# Editing a nanobody against a Corynebacterium DUF2218 protein

A methionine on one of the target's strands offered its flexible, hydrophobic side chain to two loops of the starting nanobody. The target was a DUF2218 domain-containing protein from Corynebacterium, possibly a single domain of it. All structures and binding changes here were computed, not observed.

Target: MLYSHALVLTQRPARYGKQMAAHFAHKLETSWDGEMGTLLFVGRGKDCDDPRFAYEGTAVVTMTCVEQGLDIVIDAPEELLSRFEGVVVRHLVRFGASEDLAVTFEQKQRAE

Starting nanobody: EVQLVESGGGLVQPGGSLRLSCAASGSLHRVVLSAWYRQAPGKGRELVAGILSAGKKVYADSVKGRFTISRDNAKNTLYLQMNSLRPEDTAVYYCAFYDHPARRPLVESYWGQGTLVTVSS

Co-folded model of the target and the binder:
């Protein structure tokens, strides 16, 4: 099963994790505890009037503060991975523009 | 390795109730989401209900007021109480745990094999 992974190098991982959770809290179920958080993207079907939810399936984005920065995992149906990589990249690059934050995802197979 | 075993599925008439159980065995460390998904024939897998860290519960609009998710931490078991069942609830139901293991930096997802719920007269 594929997942997407990025390690975002920064001295401020908690700031960006909190900012991501706060940004999406009005539209999604989110959590942030100071070190780890989740964004829960639930599709409402391809016929949904709101294009932000016009897809099938669910993406679970987890963000974890680690020594080198912010570790991000996207668990989603394979056809949605690139979509939510894009969502995360666009928001974090904008939020981290002052330090030229770079976000690069790799798609990986889970062991088992 | 974490193993998830669902039970409680079956055939029930519209308006009936079922309680699904998902027993987790193995080493879970810090669960960030525990959830029930379902997949009807020919459709994608959809989130039915979930418990986020710190206990926040979420429900699909189609099941709100009818389904209740709960977790027994002592037994490491996730439940879904399904009341007022409808034919459109017919699906294979899967439990999933998203866990941050103690010895690895990445969140892992674990899935059960599924339990069939059929709502039909």
């Amino acid at each position: 099963m594929l997942y997407s992974h990025a390690l975002v190098l920064t001295q401020r991982p908690a700031r960006y994790g909190k900012q991501m959770a706060a940004h999406f809290a009005h539209k999604l179920e989110t959590s942030w505890d100071g070190e780890m958080g989740t964004l829960l993207f639930v599709g409402r079907g391809k016929d949904c009037d709101d294009p932000r939810f016009a897809y099938e399936g669910t993406a679970v984005v987890t963000m974890t503060c680690v020594e080198q920065g912010l570790d991000i995992v996207i668990d989603a149906p394979e056809e949605l991975l690139s979509r939510f990589e894009g969502v995360v990249v666009r928001h974090l690059v904008r939020f981290g523009a002052s330090e030229d934050l770079a976000v690069t995802f790799e798609q990986k197979q889970r062991a088992e | 390795e974490v193993q998830l075993v669902e039970s409680g599925g079956g055939l029930v008439q519209p308006g009936g109730s079922l309680r699904l159980s998902c027993a987790a065995s193995g080493s879970l460390h810090r669960v960030v989401l525990s959830a029930w998904y379902r997949q009807a024939p020919g459709k994608g897998r959809e989130l039915v209900a979930g418990i986020l860290s710190a206990g926040k519960k979420v429900y699909a609009d189609s099941v709100k007021g009818r389904f209740t998710i709960s977790r027994d931490n002592a037994k490491n078991t996730l439940y879904l109480q399904m009341n007022s069942l409808r034919p459109e609830d017919t699906a294979v139901y899967y439990c999933a745990f998203y866990d941050h293991p103690a010895r690895r930096p990445l969140v892992e997802s674990y899935w059960g094999q599924g339990t069939l719920v059929t709502v039909s007269s």

Numbering is sequential along each chain, with no antibody scheme. The methionine, target M36, touched binder R30 and V32 in CDR1 and H100 in CDR3. CDR2 lay over target E29, T38 and L40, while CDR3 reached across to target Y3, D75 and R110. Each candidate was made from and compared with the template, the best design up to that point.

## L52E

Per the model, L52E probably lowered affinity by a large margin. Binder L52 in CDR2 had rested on target T38, and the glutamate candidate had no reliable pose. A carboxylate plausibly suited neither nearby target L40 nor acidic E29. The template stayed.

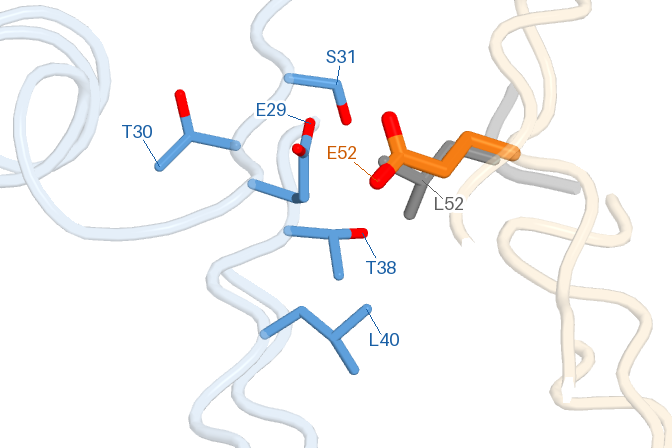
L52E laid onto the template's pose near target E29, T38 and L40, with the old side chain gray, the new one orange and target residues blue. Here and below, any dashes link polar atoms that lie close in one sampled model; the description keeps to bonds found in a majority of the models.

## L52F, S53K, Y98H and S109G

The binder with L52F, S53K, Y98H and S109G was expected to bind far less avidly than the template and was dropped. In CDR3, Y98 had lain against target V60 and D75, and S109 had hydrogen-bonded to D75, which a glycine side chain cannot do. Without a dependable pose, no single edit could be blamed.

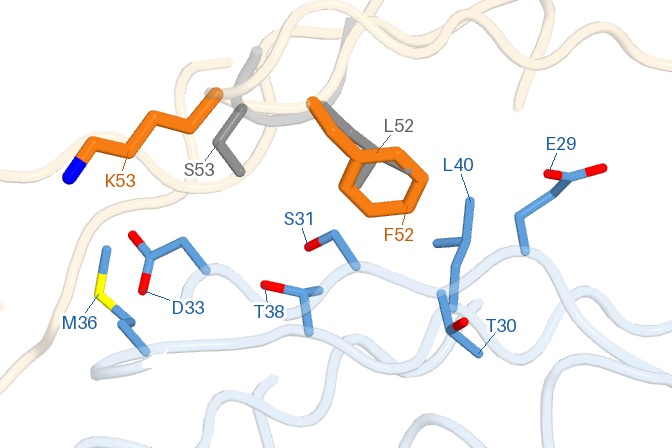
L52F and S53K beside target S31, D33, T38 and L40.

## L33I, K56I, Y98R and L106I

As for L33I, K56I, Y98R and L106I, the binder ended up far worse in predicted binding and was discarded. Its placement was uncertain. Isoleucine could not reproduce binder K56's salt bridge to target E29 or its hydrogen bond to the target T30 backbone, though any of the edits might have mattered.

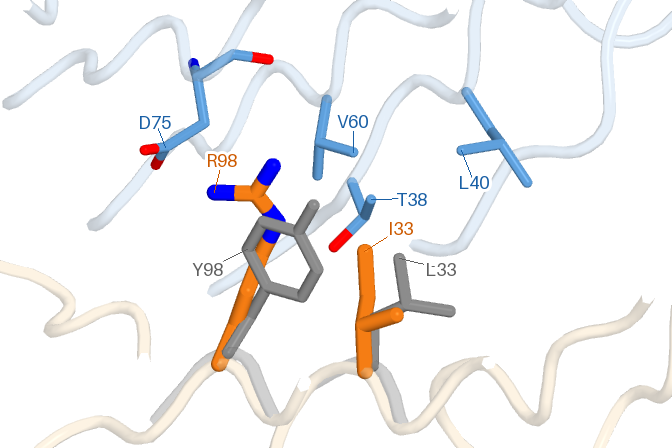
Y98R and L33I laid onto the template's pose near target V60 and D75.

## L106R

L106R made predicted binding stronger and became the template. The CDR3 leucine had lain against target Y3, H5 and V73. Arginine kept those contacts and added hydrogen bonds to Y3 and H5. Its long stem and polar tip apparently suited this partly polar patch, despite the like charge of target K108 nearby.

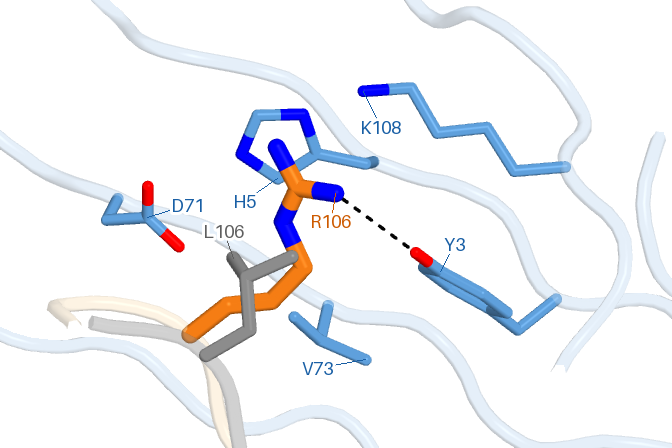
L106R among target Y3, H5, V73 and K108.

## V32P, V58M, V107M and E108I

Per the model, V32P, V58M, V107M and E108I probably cut affinity sharply, so the template stayed. Binder P32 added contacts with target T38 and T62, and M58 reached target L40, but the pose moved. Binder M107 traded target T62 for V73, I108 lacked the salt bridge to target R110, and R106 lost its packing on target H5 and V73. The shift may have cost more than the new contacts returned.

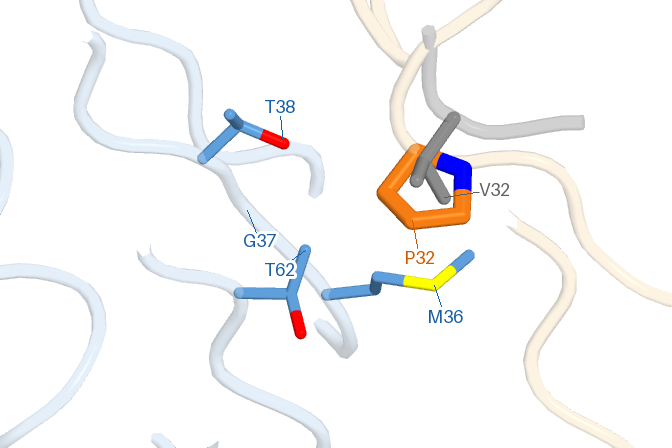
V32P near target M36, T38 and T62.

## V32A and L52F

The binder with V32A and L52F was expected to bind more avidly than the template and replaced it. Alanine still touched target M36. Where leucine had met only target T38, phenylalanine covered E29, T30, S31, T38 and L40, and binder S53 gained a hydrogen bond to target D33. The ring's broad coverage was a plausible cause, but neither edit was tested alone.

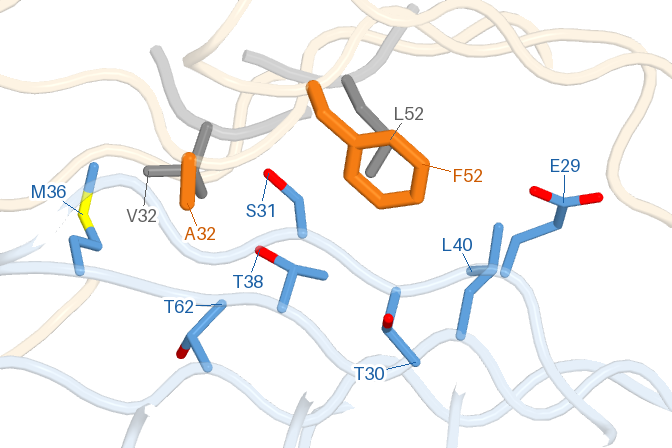
L52F and V32A against target E29, T30, S31, M36, T38 and L40.

## H100K and E108Y

As for H100K and E108Y, the binder ended up binding about as well as before in the model, and the template stayed. In CDR3, lysine kept histidine's contact with target T64 and added M36. Tyrosine only grazed target Y3 and R110, giving up the salt bridge to R110, while binder V107 lost its backbone hydrogen bond to that arginine.

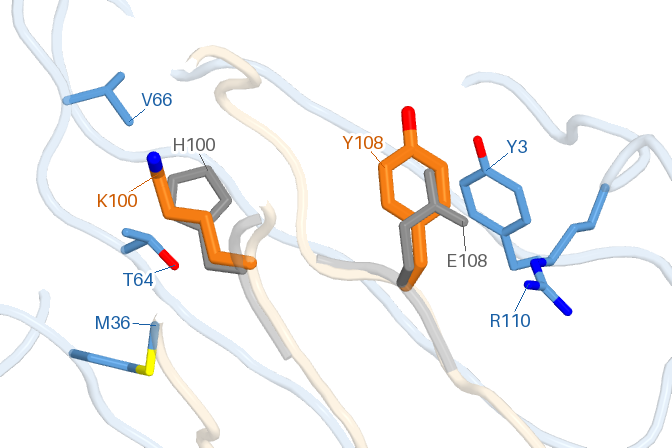
H100K and E108Y near target Y3, M36, T64 and R110.

## V31W and S109Y

V31W and S109Y made predicted binding much weaker and were dropped. In CDR1, tryptophan merely brushed target M36, as valine had. Tyrosine replaced serine's side-chain hydrogen bonds to target D75 and R110 with packing and a backbone bond to R110, and binder R106 lost hold of target Y3. Bulk at either position may have disturbed the fit.

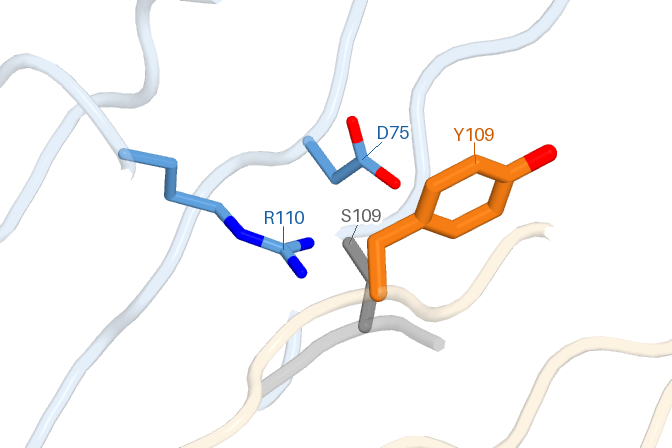
S109Y beside target D75 and R110.

## E108Y

Per the model, E108Y alone probably did not alter affinity appreciably, and the template stayed. The salt bridge and binder V107's backbone bond to target R110 disappeared again, suggesting that both were dispensable. The similar result with H100K included implied that the lysine also mattered little.

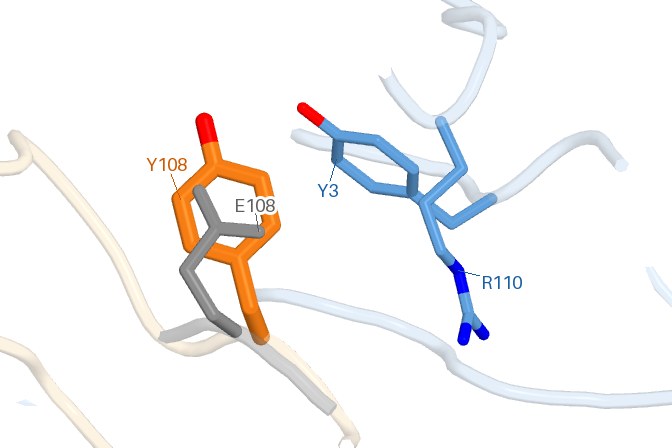
E108Y near target Y3 and R110.

## A54D, V58P, H100K and E108Y

The binder with A54D, V58P, H100K and E108Y was expected to bind more avidly than the template, and all four edits were carried forward. In CDR2, alanine had scarcely reached target S31, whereas aspartate hydrogen-bonded to it and lay against S31 and D33. Proline kept valine's contact with target E29 and added L40, although binder K56 lost its salt bridge to E29. Since the CDR3 pair had been neutral earlier, the gain probably came from one or both CDR2 edits.

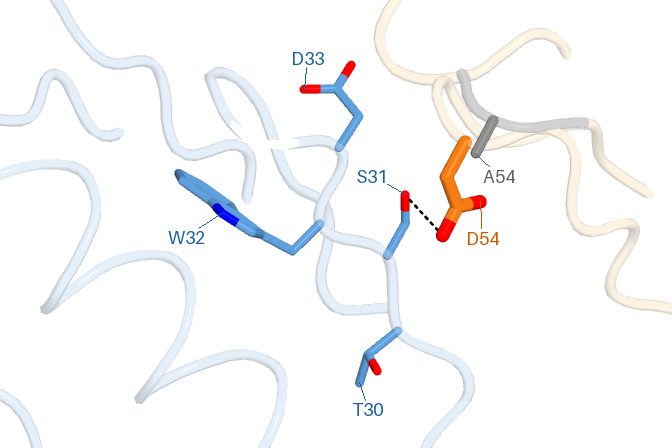
A54D beside target T30, S31, W32 and D33.

## F52W

As for F52W, the binder ended up far worse in predicted binding, and phenylalanine stayed. Tryptophan touched the same target residues, so those contacts did not explain the loss. Elsewhere, binder S53 lost its bond to target D33, and framework L47 moved from target L40 to T58. The larger ring may have nudged its neighbours out of place.

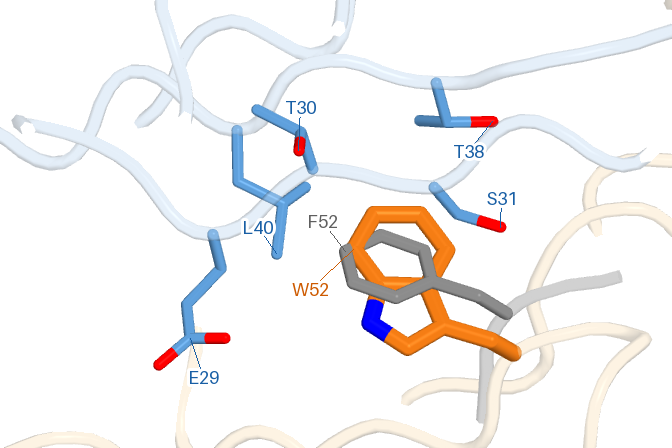
F52W over target E29, T30, S31, T38 and L40.

## R30K, K56Q, K100M and R106A

R30K, K56Q, K100M and R106A made predicted binding far weaker and were discarded. No trustworthy pose emerged. Alanine removed the side chain that had spanned target Y3, H5 and V73, and lysine may not have matched binder R30's salt bridges to target D33 and E35. These effects could not be separated.

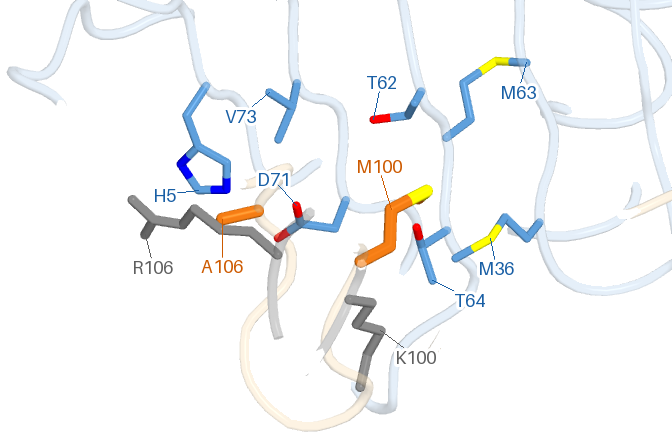
R106A and K100M laid onto the template's pose near target H5, T64 and V73.

## R30D and K56S

Per the model, R30D and K56S probably reduced affinity greatly, so the template stayed. The pose was unresolved. Aspartate put a negative charge where arginine had paired with target D33 and E35, making repulsion likely, while serine was perhaps too short to reach the target T30 backbone.

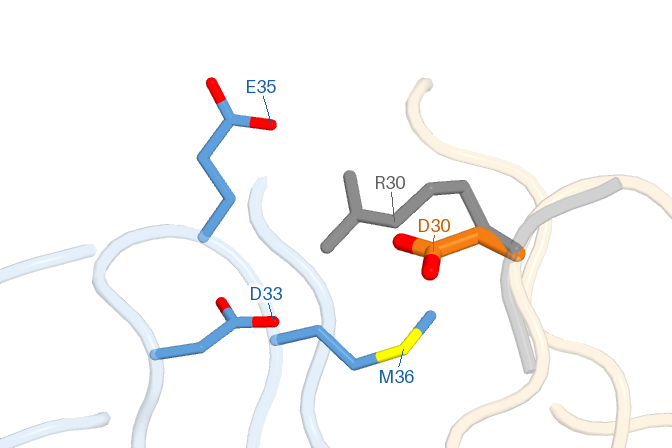
R30D laid onto the template's pose near target D33, E35 and M36.

## S109D

The binder with S109D was expected to bind about as avidly as the template and was not kept. Serine had hydrogen-bonded to target D75 and R110. Aspartate formed a salt bridge with R110 but sat near the like charge of D75, and the two effects may have cancelled.

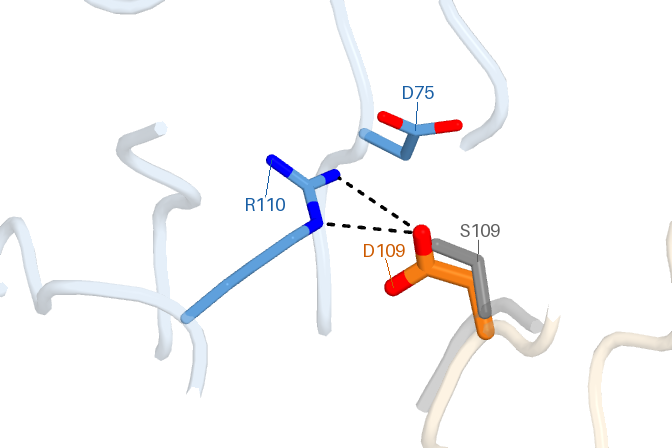
S109D beside target D75 and R110.

## R30H, F52H, D54S and V107L

As for R30H, F52H, D54S and V107L, the binder ended up much worse in modelled binding and was dropped. Binder H30 hydrogen-bonded to target D33 but made no salt bridges. Binder H52 bonded to target T38 yet lost E29 and T30, and S54 kept only its bond to target S31. Binder L107 added target M36, apparently too little to offset the thinner CDR1 and CDR2 contacts.

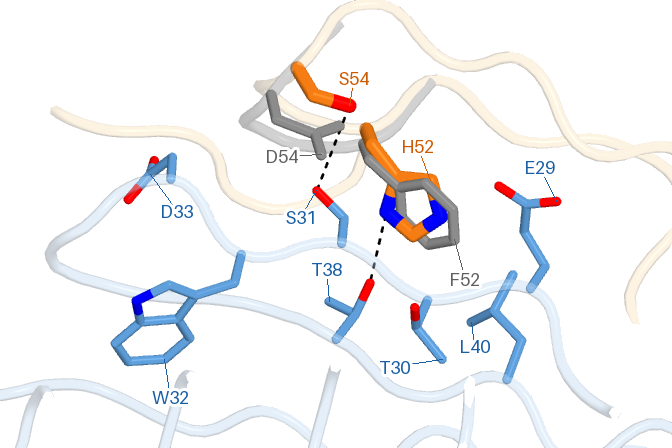
F52H and D54S near target E29, S31, D33, T38 and L40.

## D54I, Y98K, R106M and S109R

D54I, Y98K, R106M and S109R made predicted binding far weaker, and the template stayed. The model could not place this candidate with confidence. Isoleucine and methionine gave up the groups that had bonded to target S31 and Y3, and binder R109 may have faced repulsion from target R110.

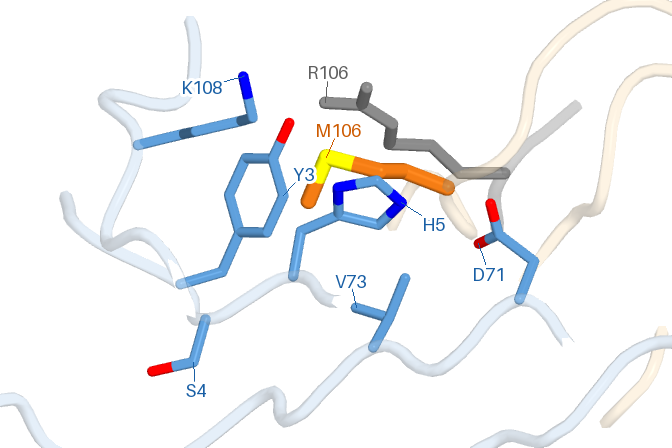
R106M laid onto the template's pose near target Y3, H5, V73 and K108.

## V31I, A32G, D54N and Y98E

Per the model, V31I, A32G, D54N and Y98E probably lowered affinity substantially, and they were discarded. Binder I31 made no lasting contact, G32 only grazed target M36, and N54 lost the bond to target S31. Binder E98 bonded to target T62, but gave up tyrosine's packing on target V60 and brought a negative charge close to D75. Several losses probably added up.

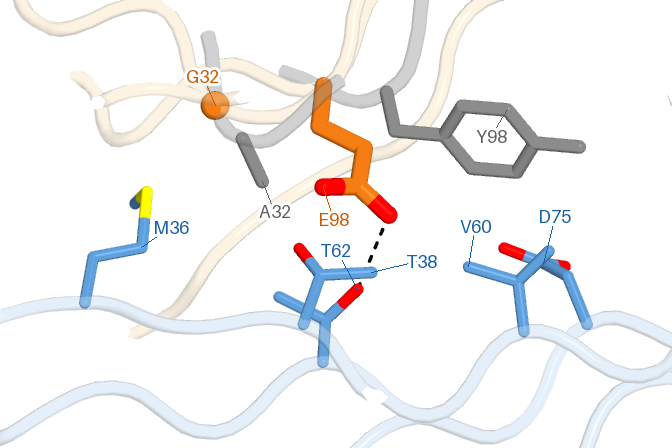
Y98E and A32G near target M36, V60, T62 and D75.

## The resulting design

The best design carried V32A, L52F, A54D, V58P, H100K, L106R and E108Y. It was predicted to bind far better than the start, with a confidently modelled interface.

Final nanobody: EVQLVESGGGLVQPGGSLRLSCAASGSLHRVALSAWYRQAPGKGRELVAGIFSDGKKPYADSVKGRFTISRDNAKNTLYLQMNSLRPEDTAVYYCAFYDKPARRPRVYSYWGQGTLVTVSS

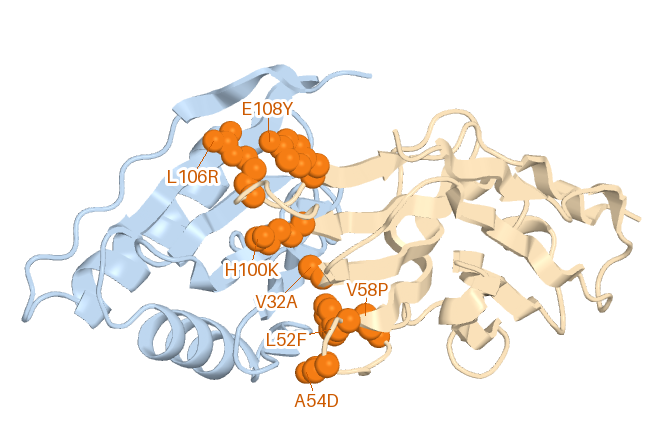
The final complex, with the target pale blue, the binder pale orange and side chains that differ from the start as orange spheres.

## What the predictions favored

The clearest preference was for arginine at binder position 106, combining packing and hydrogen bonding on the target's Y3, H5 and V73 patch. At binder 52, the predictions favored phenylalanine across target E29 to S31, T38 and L40, while glutamate and tryptophan each did much harm alone. Binder A32 on target M36, D54 on target S31 and P58 on target L40 belonged to improved candidates, without individual proof.

Binder R30 against target D33 and E35, K56 against the target T30 backbone, and Y98 over target V60 and D75 looked worth keeping. Every candidate that replaced them fared far worse, though always with other edits present. Binder 109 accepted a small polar side chain, serine or aspartate, while 100 tolerated lysine and 108 tyrosine. Overall, the predictions argued against acids facing the target's acidic residues, extra bulk at binder 52, and removing the hydrogen-bonding tip at binder 106.